User: The target is a bacterial Rrf2 family transcriptional regulator: MTTSTRFAVAVHILTGLAVHENVPLTSEIISRSASTNPSVIRRIMSTLNEAGFSHSQLGKGGGALLAKPADQITLLDVFRAVETASIFALHRTAPDVGCAIGKYIQPILQEKMDIATAALELELSKVTIADIAAQIEESGRVCPDLIASLNKTRV
The starting design is a 68-residue minibinder: GEEEEDGDFTDQEYKRAEEELFKAYFKRVAEENPGITDDDEWDVFMEWAANYEEVLRAAKRLIRRLRQ

Co-folded model of the target and the binder:
């Protein structure tokens, strides 16, 4: 599993769509905000469209828009849509069952890993894209022009 | 602006072109490396997309052909 940034970028995209309601965001605008290659943005957006979280507005000036209310998209929903592999993996080859460790380790460890996974999923299920967007708005001002926000620090 | 003929390509056009280009690329990688499976697709995509200038150039060429 190679997971690191895919989930975070997906959340970034959906949060941007939630904050900029009814304004189609292009991959190029999101790419600048997320510091992520536009081709990667388009690839992740394709996954989000397939999952029903976003849709593309066609034509000149088109872009991505939310397909459902931001308060109905949990971080768990996003995680499941963009991450296909389990968080944990067991031994690739069955351990030696003639050894007590080899015989018993996998079911014992699997039980502990399942508990940890359930706890992670529970916590992700408590947070929506709307919650993230609201916290951003509380922490700072949302700028309609993200480039203009960056340029303010130079004057 | 400096490349006037390329300024109007849409996100949808880039998306379609990139999907087609990557599909062909992944097929060749899988043919050349029998151990590669769909589980490797994201990592292969990230390696392919890392050379963005070449991807962009190829995508623009494909878009121009599709518009004809």
């Amino acid at each position: 599993m190679t997971t690191s940034t895919r989930f975070a970028v997906a959340v970034h995209i959906l949060t941007g769509l939630a904050v900029h309601e009814n304004v189609p965001l292009t991959s190029e605008i999101i790419s600048r905000s997320a510091s992520t290659n536009p081709s990667v943005i388009r690839r992740i957006m394709s996954t989000l469209n397939e999952a029903g979280f976003s849709h593309s507005q066609l034509g000149k000036g088109g872009g991505a828009l939310l397909a459902k209310p931001a308060d109905q998209i949990t971080l768990l929903d996003v995680f499941r849509a963009v991450e296909t592999a389990s968080i944990f993996a067991l031994h690739r080859t069955a351990p030696d069952v003639g050894c007590a460790i080899g015989k018993y380790i996998q079911p014992i460890l699997q039980e502990k890993m399942d508990i940890a996974t359930a706890a992670l999923e529970l916590e992700l299920s408590k947070v929506t894209i709307a919650d993230i967007a609201a916290q951003i708005e509380e922490s700072g001002r949302v700028c309609p022009d993200l480039i203009a926000s960056l340029n303010k620090t130079r004057v | 602006g400096e490349e006037e003929e390329d300024g109007d390509f849409t996100d949808q056009e880039y998306k379609r072109a990139e999907e087609e280009l990557f599909k062909a690329y992944f097929k060749r990688v899988a043919e050349e490396n029998p151990g590669i499976t769909d589980d490797d697709e994201w990592d292969v995509f990230m390696e392919w997309a890392a050379n963005y200038e070449e991807v962009l150039r190829a995508a623009k060429r494909l878009i121009r052909r599709l518009r004809q």
How does it sit on the target?

Advisor: All structures and binding outcomes here are computational predictions, and none has been measured. The binder gathers around the target helix spanning P38 to S46. From the binder's first helix, D11, Y14 and E18 meet target R42. From its second, W42 and F45 lie against target V40 and R43. Y52, on its third, covers target N37, P38 and S39.

User: The first round is Y14→S. Binder Y14 rests against target R42. What happens?

Advisor: The mutation is predicted to be strongly deleterious, and no reliable bound pose emerges. Serine is probably too small to cover the arginine's long side chain.

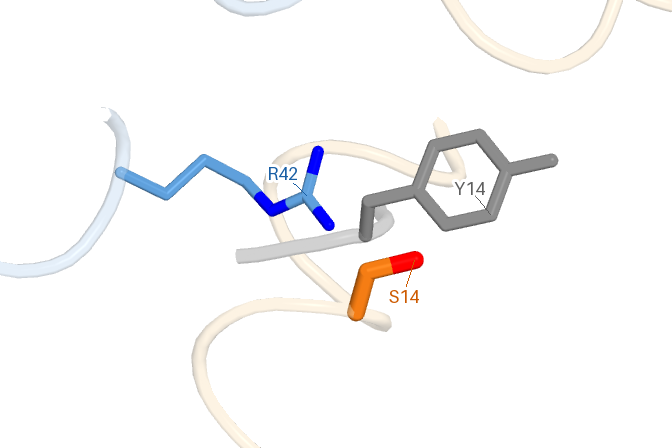
Y14→S beside target R42, with the old side chain gray, the new one orange and target residues blue. Throughout, dashed lines are the polar contacts of just the one model drawn; a bond that most other predictions lack is treated as absent in the text.

User: What about D43→E? Binder D43, on the second helix, hydrogen-bonds to target T2.

Advisor: It is predicted to be neutral. The longer glutamate finds no lasting partner, suggesting that the bond to T2 contributes little. The starting design remains the running best.

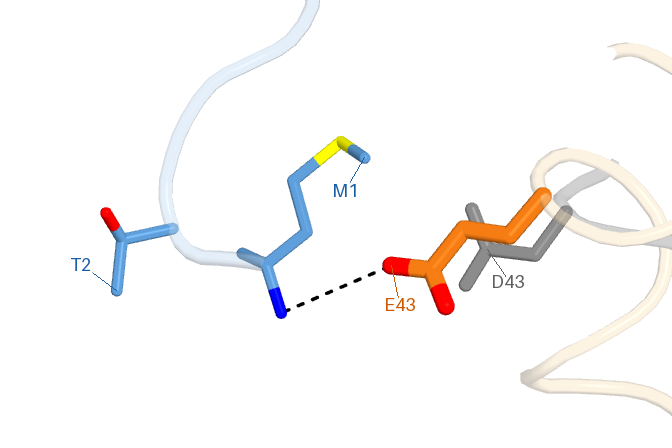
D43→E near target M1 and T2.

User: Next is E18→Y/F45→E/Y52→L. Binder E18 hydrogen-bonds to target S39 and forms a salt bridge with R42, F45 lies on V40 and R43, and Y52 covers N37 to S39.

Advisor: This is a far poorer predicted binder, with no convincing pose. Losing a salt bridge, putting charge beside a valine and shrinking an aromatic could each hurt, but their effects cannot be separated.

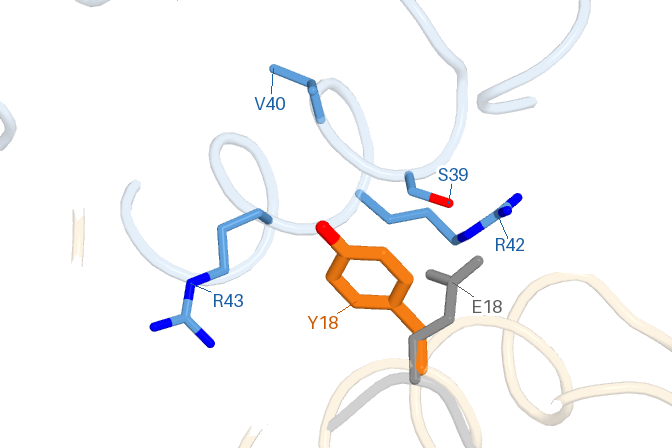
E18→Y laid onto the earlier design's pose, with target S39, V40, R42 and R43.

User: And E18→S alone, at that contact with target S39 and R42?

Advisor: The prediction is strongly deleterious, again without a dependable pose. Serine can hydrogen-bond, but it likely lacks the reach and charge to engage both partners.

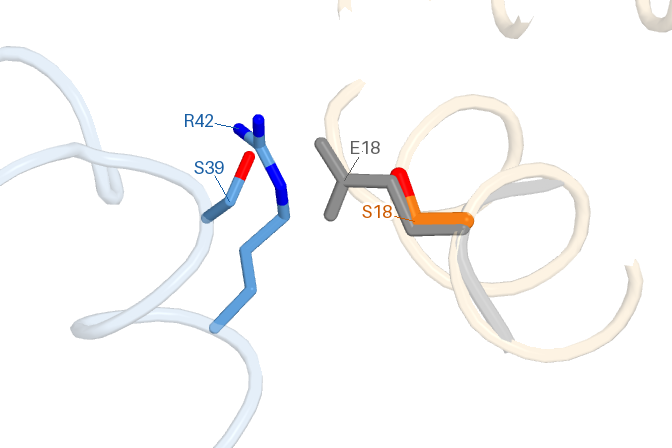
E18→S laid onto the earlier design's pose, with target S39 and R42.

User: How does F45→M fare, replacing the ring against target V40 and R43?

Advisor: It gives a much poorer predicted binder. Methionine keeps R43 but loses V40, although binder Y52 gains a hydrogen bond to target R42. Hydrophobicity alone seems insufficient here, and phenylalanine's broad, rigid face may be what spans the patch.

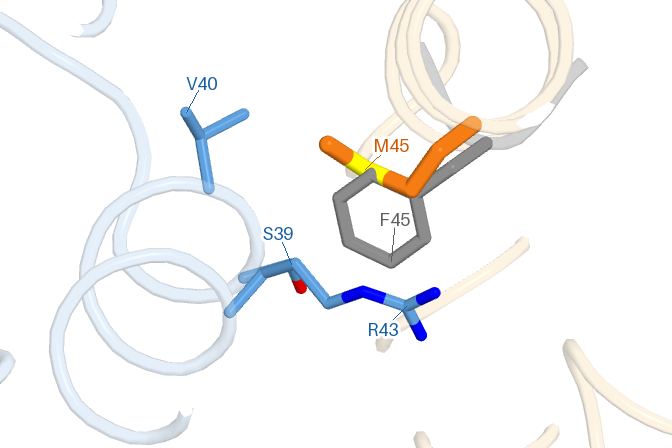
F45→M with target S39, V40 and R43.

User: Now E18→D/F45→Y/V55→A. Besides the E18 and F45 contacts, this involves binder V55, which grazes target S39 from the third helix.

Advisor: Together they are predicted to be highly deleterious. D18 keeps the glutamate's interactions, Y45 retains V40 and R43 while hydrogen-bonding to the S39 backbone, and A55 has no stable contact. Elsewhere, binder D11 loses its salt bridge to target R42, and binder F22 leaves R43. The shorter acid or added hydroxyl may shift the fit.

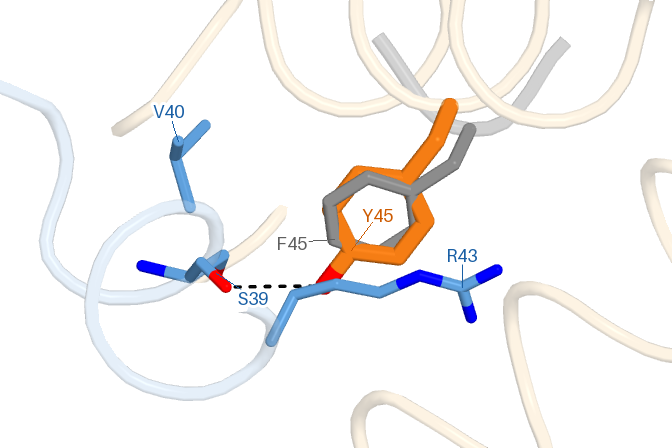
F45→Y with target S39, V40 and R43.

User: What about K15→H/E31→A/M46→Q? On the first helix, binder K15 touches target S46 and E31 has no regular partner. On the second, M46 touches target V40.

Advisor: The set is predicted to be beneficial and becomes the running best. H15 lies against target R43 and S46 and hydrogen-bonds to S46, while A31 and Q46 make no persistent contact. Binder E19 gains a salt bridge to R43, D11 settles against R42 and F45 against S39, and F22 leaves R43. Removing lysine's positive charge near the arginines plausibly helps, but no single mutation can take the credit.

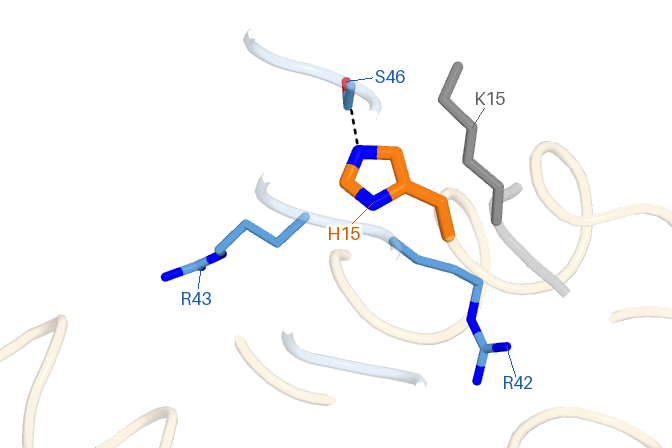
K15→H with target R42, R43 and S46.

User: On that design comes E18→D/F45→V/A50→T. Binder E18 still holds target S39 and R42, F45 spans S39, V40 and R43, and A50 brushes N37.

Advisor: The result is a poorer predicted binder. D18 keeps both partners, but V45 reaches only R43 and T50 has no firm contact. Binder D11 loses its salt bridge to R42 and shifts toward target T26. Valine's reduced coverage is a likely contributor, and the shorter acid may be another.

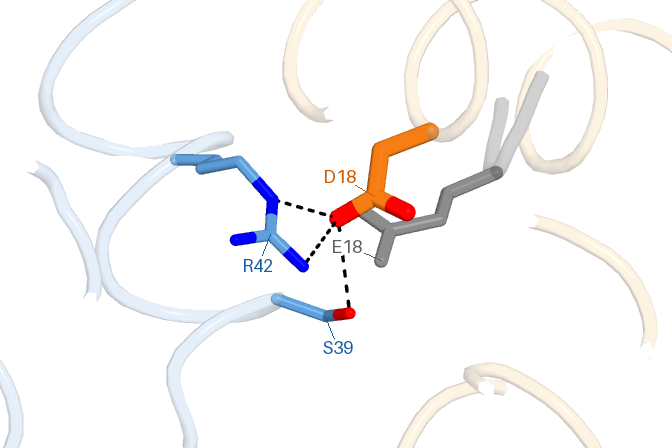
D18 replacing E18, with target S39 and R42.

User: Next, E18→L/E19→Q/F45→L. These binder residues supply salt bridges to target R42 and R43, and the ring over V40.

Advisor: Their combined effect is predicted to be severely deleterious, leaving no trustworthy pose. Removing acids that face the arginines probably costs attraction, and leucine may not replace the ring.

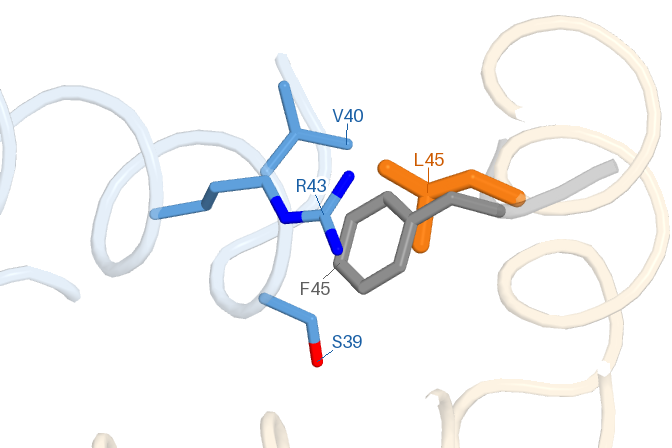
F45→L with target S39, V40 and R43.

User: What of D11→S/E19→Y/A49→S? Binder D11 hydrogen-bonds to the side chain and backbone of target S27 and pairs with R42. E19 pairs with R43, and A49 has a backbone hydrogen bond with N37.

Advisor: This is a much poorer predicted binder, and its placement is uncertain. Serine could preserve a backbone bond, so the lost acids are the likelier cause, though neither is isolated.

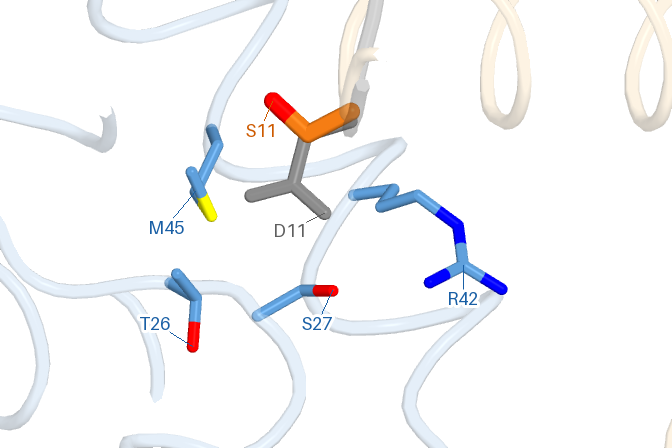
D11→S laid onto the earlier design's pose, with target T26, S27, R42 and M45.

User: Then Y14→E/E19→Q/F45→L, changing the tyrosine on target R42, the acid on R43 and the ring over V40?

Advisor: The prediction is strongly deleterious, with no credible pose. An acid near R42 might look attractive, but here it accompanies the loss of aromatic surface and of the E19 charge, and evidently cannot compensate.

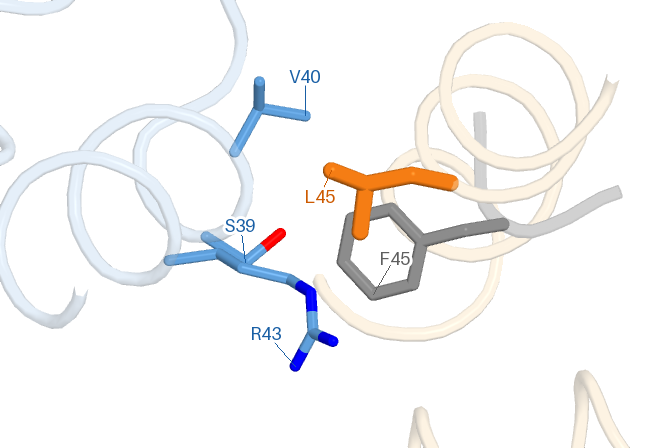
F45→L with target S39, V40 and R43.

User: What does W42→D do? Binder W42 nestles against target R6, V40, R43 and I44.

Advisor: It is predicted to be neutral, so the running best stands. Aspartate gives up V40 and I44 but forms salt bridges with R6 and R43. Charge pairing appears to offset the lost hydrophobic contact in this design.

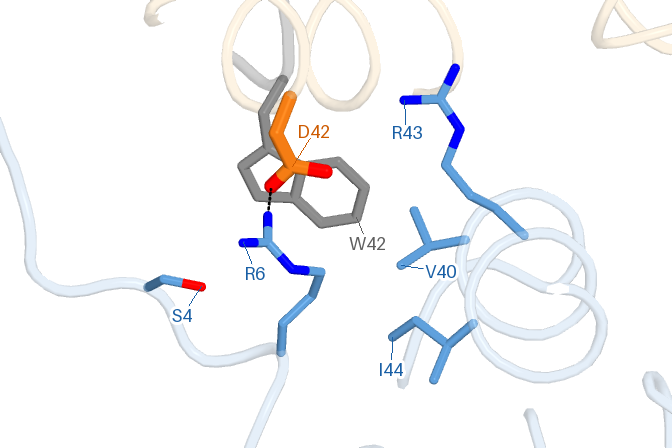
W42→D with target R6, V40, R43 and I44.

User: And Q12→N/H15→K/W42→N? Binder Q12 now touches target S56, H15 meets R43 and S46, and W42 has the same neighbors as before.

Advisor: That yields a far poorer predicted binder. N12 loses its contact, and K15 touches only R42. N42 meets R6 and hydrogen-bonds to R43, but offers neither tryptophan's bulk nor aspartate's charge. That shortfall and the returning lysine may both contribute.

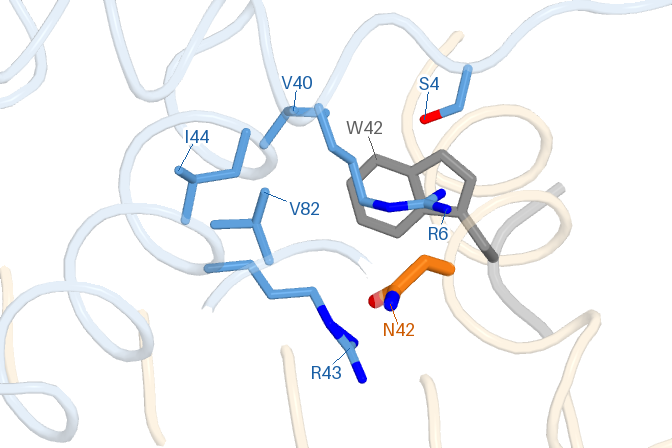
W42→N with target R6, V40, R43 and I44.

User: Now Y14→L, at the tyrosine resting on target R42.

Advisor: This is a better predicted binder and the new running best. Leucine still lies against R42, and binder Y52 gains a hydrogen bond to that arginine. The position seems to need a well-fitting nonpolar surface, which need not be aromatic. The Y52 bond may help, but it also appears with F45→M, so it guarantees nothing.

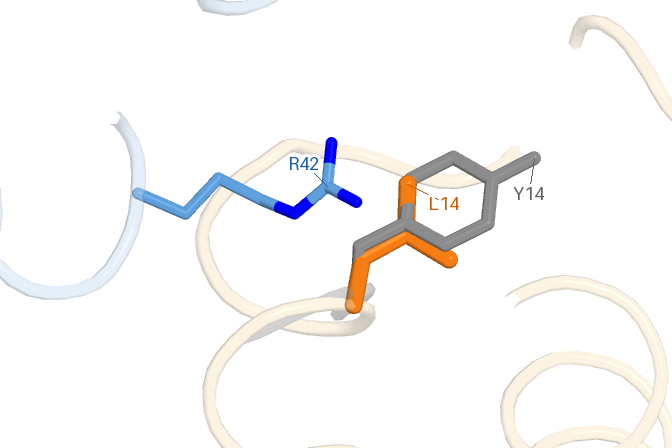
Y14→L beside target R42.

User: What about W42→D with L14 in place? The tryptophan still contacts target R6, V40, R43 and I44.

Advisor: This time it is predicted to be deleterious. Aspartate forms the same salt bridges to R6 and R43, so the contacts do not explain the difference. A neutral swap in one design need not stay neutral in another, and W42 is retained.

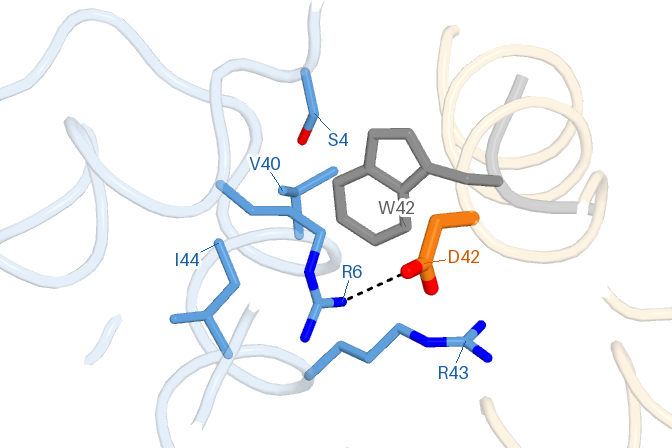
W42→D in the L14 design, with target R6, V40, R43 and I44.

User: Next is D11→E/F26→Y/Y52→W. Binder D11 links target S27 and R42, and F26 has no regular contact. Y52 now hydrogen-bonds to E28 and R42 while covering P38 and S39.

Advisor: The combination is predicted to be markedly deleterious. E11 keeps S27 but loses R42, and Y26 stays off the target. W52 touches N37 and P38 without the tyrosine's hydrogen bonds. The larger side chains probably disturb the polar network around R42.

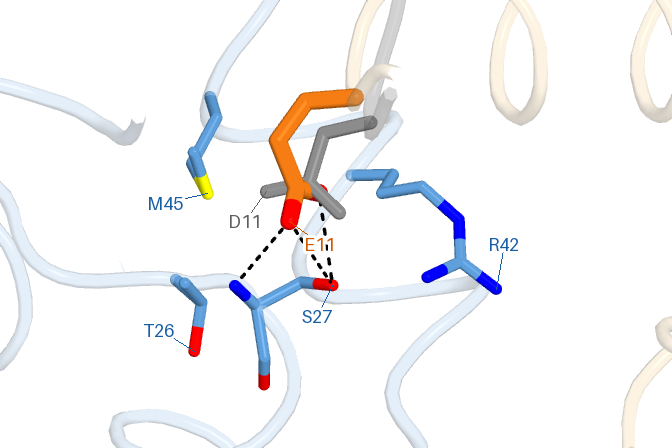
D11→E with target T26, S27, R42 and M45.

User: How about E19→I/A49→E/L56→I? Binder E19 pairs with target R43, A49 has its backbone bond with N37, and L56, on the third helix, skims R42.

Advisor: It is a far poorer predicted binder. I19 loses the salt bridge, and I56 remains marginal. E49 adds hydrogen bonds to N37 and S39 and touches V40, but binder E18 loses its hydrogen bond to S39 and F45 its contact there. The new glutamate may displace useful neighbors, compounding the loss at position 19.

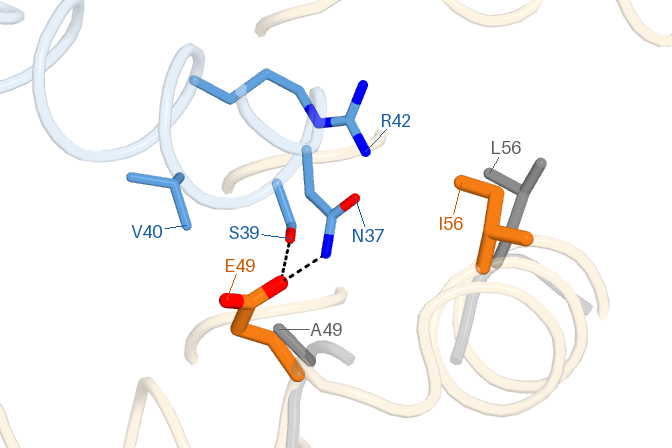
A49→E/L56→I with target N37, S39, V40 and R42.

User: And L14→I, for the leucine against target R42?

Advisor: The mutation is predicted to be deleterious. Isoleucine still touches R42, but binder Y52 loses its hydrogen bond to it. Branching next to the backbone may fit the arginine less well, and is generally less favorable in a helix.

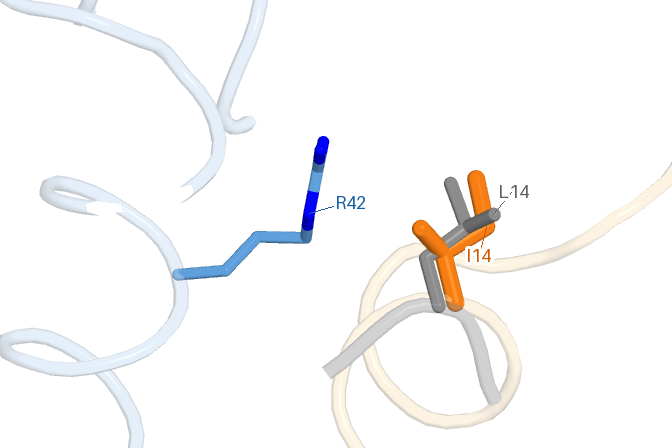
L14→I beside target R42.

User: Which design comes out best overall?

Advisor: The one carrying Y14→L/K15→H/E31→A/M46→Q, a far better predicted binder than the start, with a confidently modelled interface: GEEEEDGDFTDQELHRAEEELFKAYFKRVAAENPGITDDDEWDVFQEWAANYEEVLRAAKRLIRRLRQ

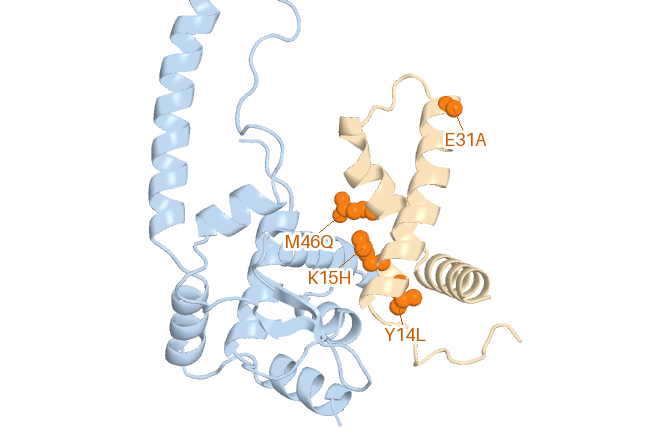
The final complex, with the target pale blue, the binder pale orange and side chains that differ from the start as orange spheres.

User: So what does this target want from a binder?

Advisor: The predictions favor acids and fitted nonpolar surfaces around target R42 and R43. Binder E18 bridges S39 and R42, D11 links S27 to R42, and E19 and E41 pair with R43. Leucine is preferred at position 14 against R42, and phenylalanine at 45 across S39, V40 and R43. Tryptophan is the safer choice at 42, beside R6, V40 and I44. H15 bonding to S46 and Y52 bonding to E28 and R42 complete the site, though their support, like that for D11 and E19, comes only from combined mutations.

The predictions disfavor serine at 14 or 18, isoleucine in place of L14, and methionine at 45. They also weigh against combinations that strip the acids facing the arginines, or that gain hydrogen bonds while disturbing the contacts around S39 and R42.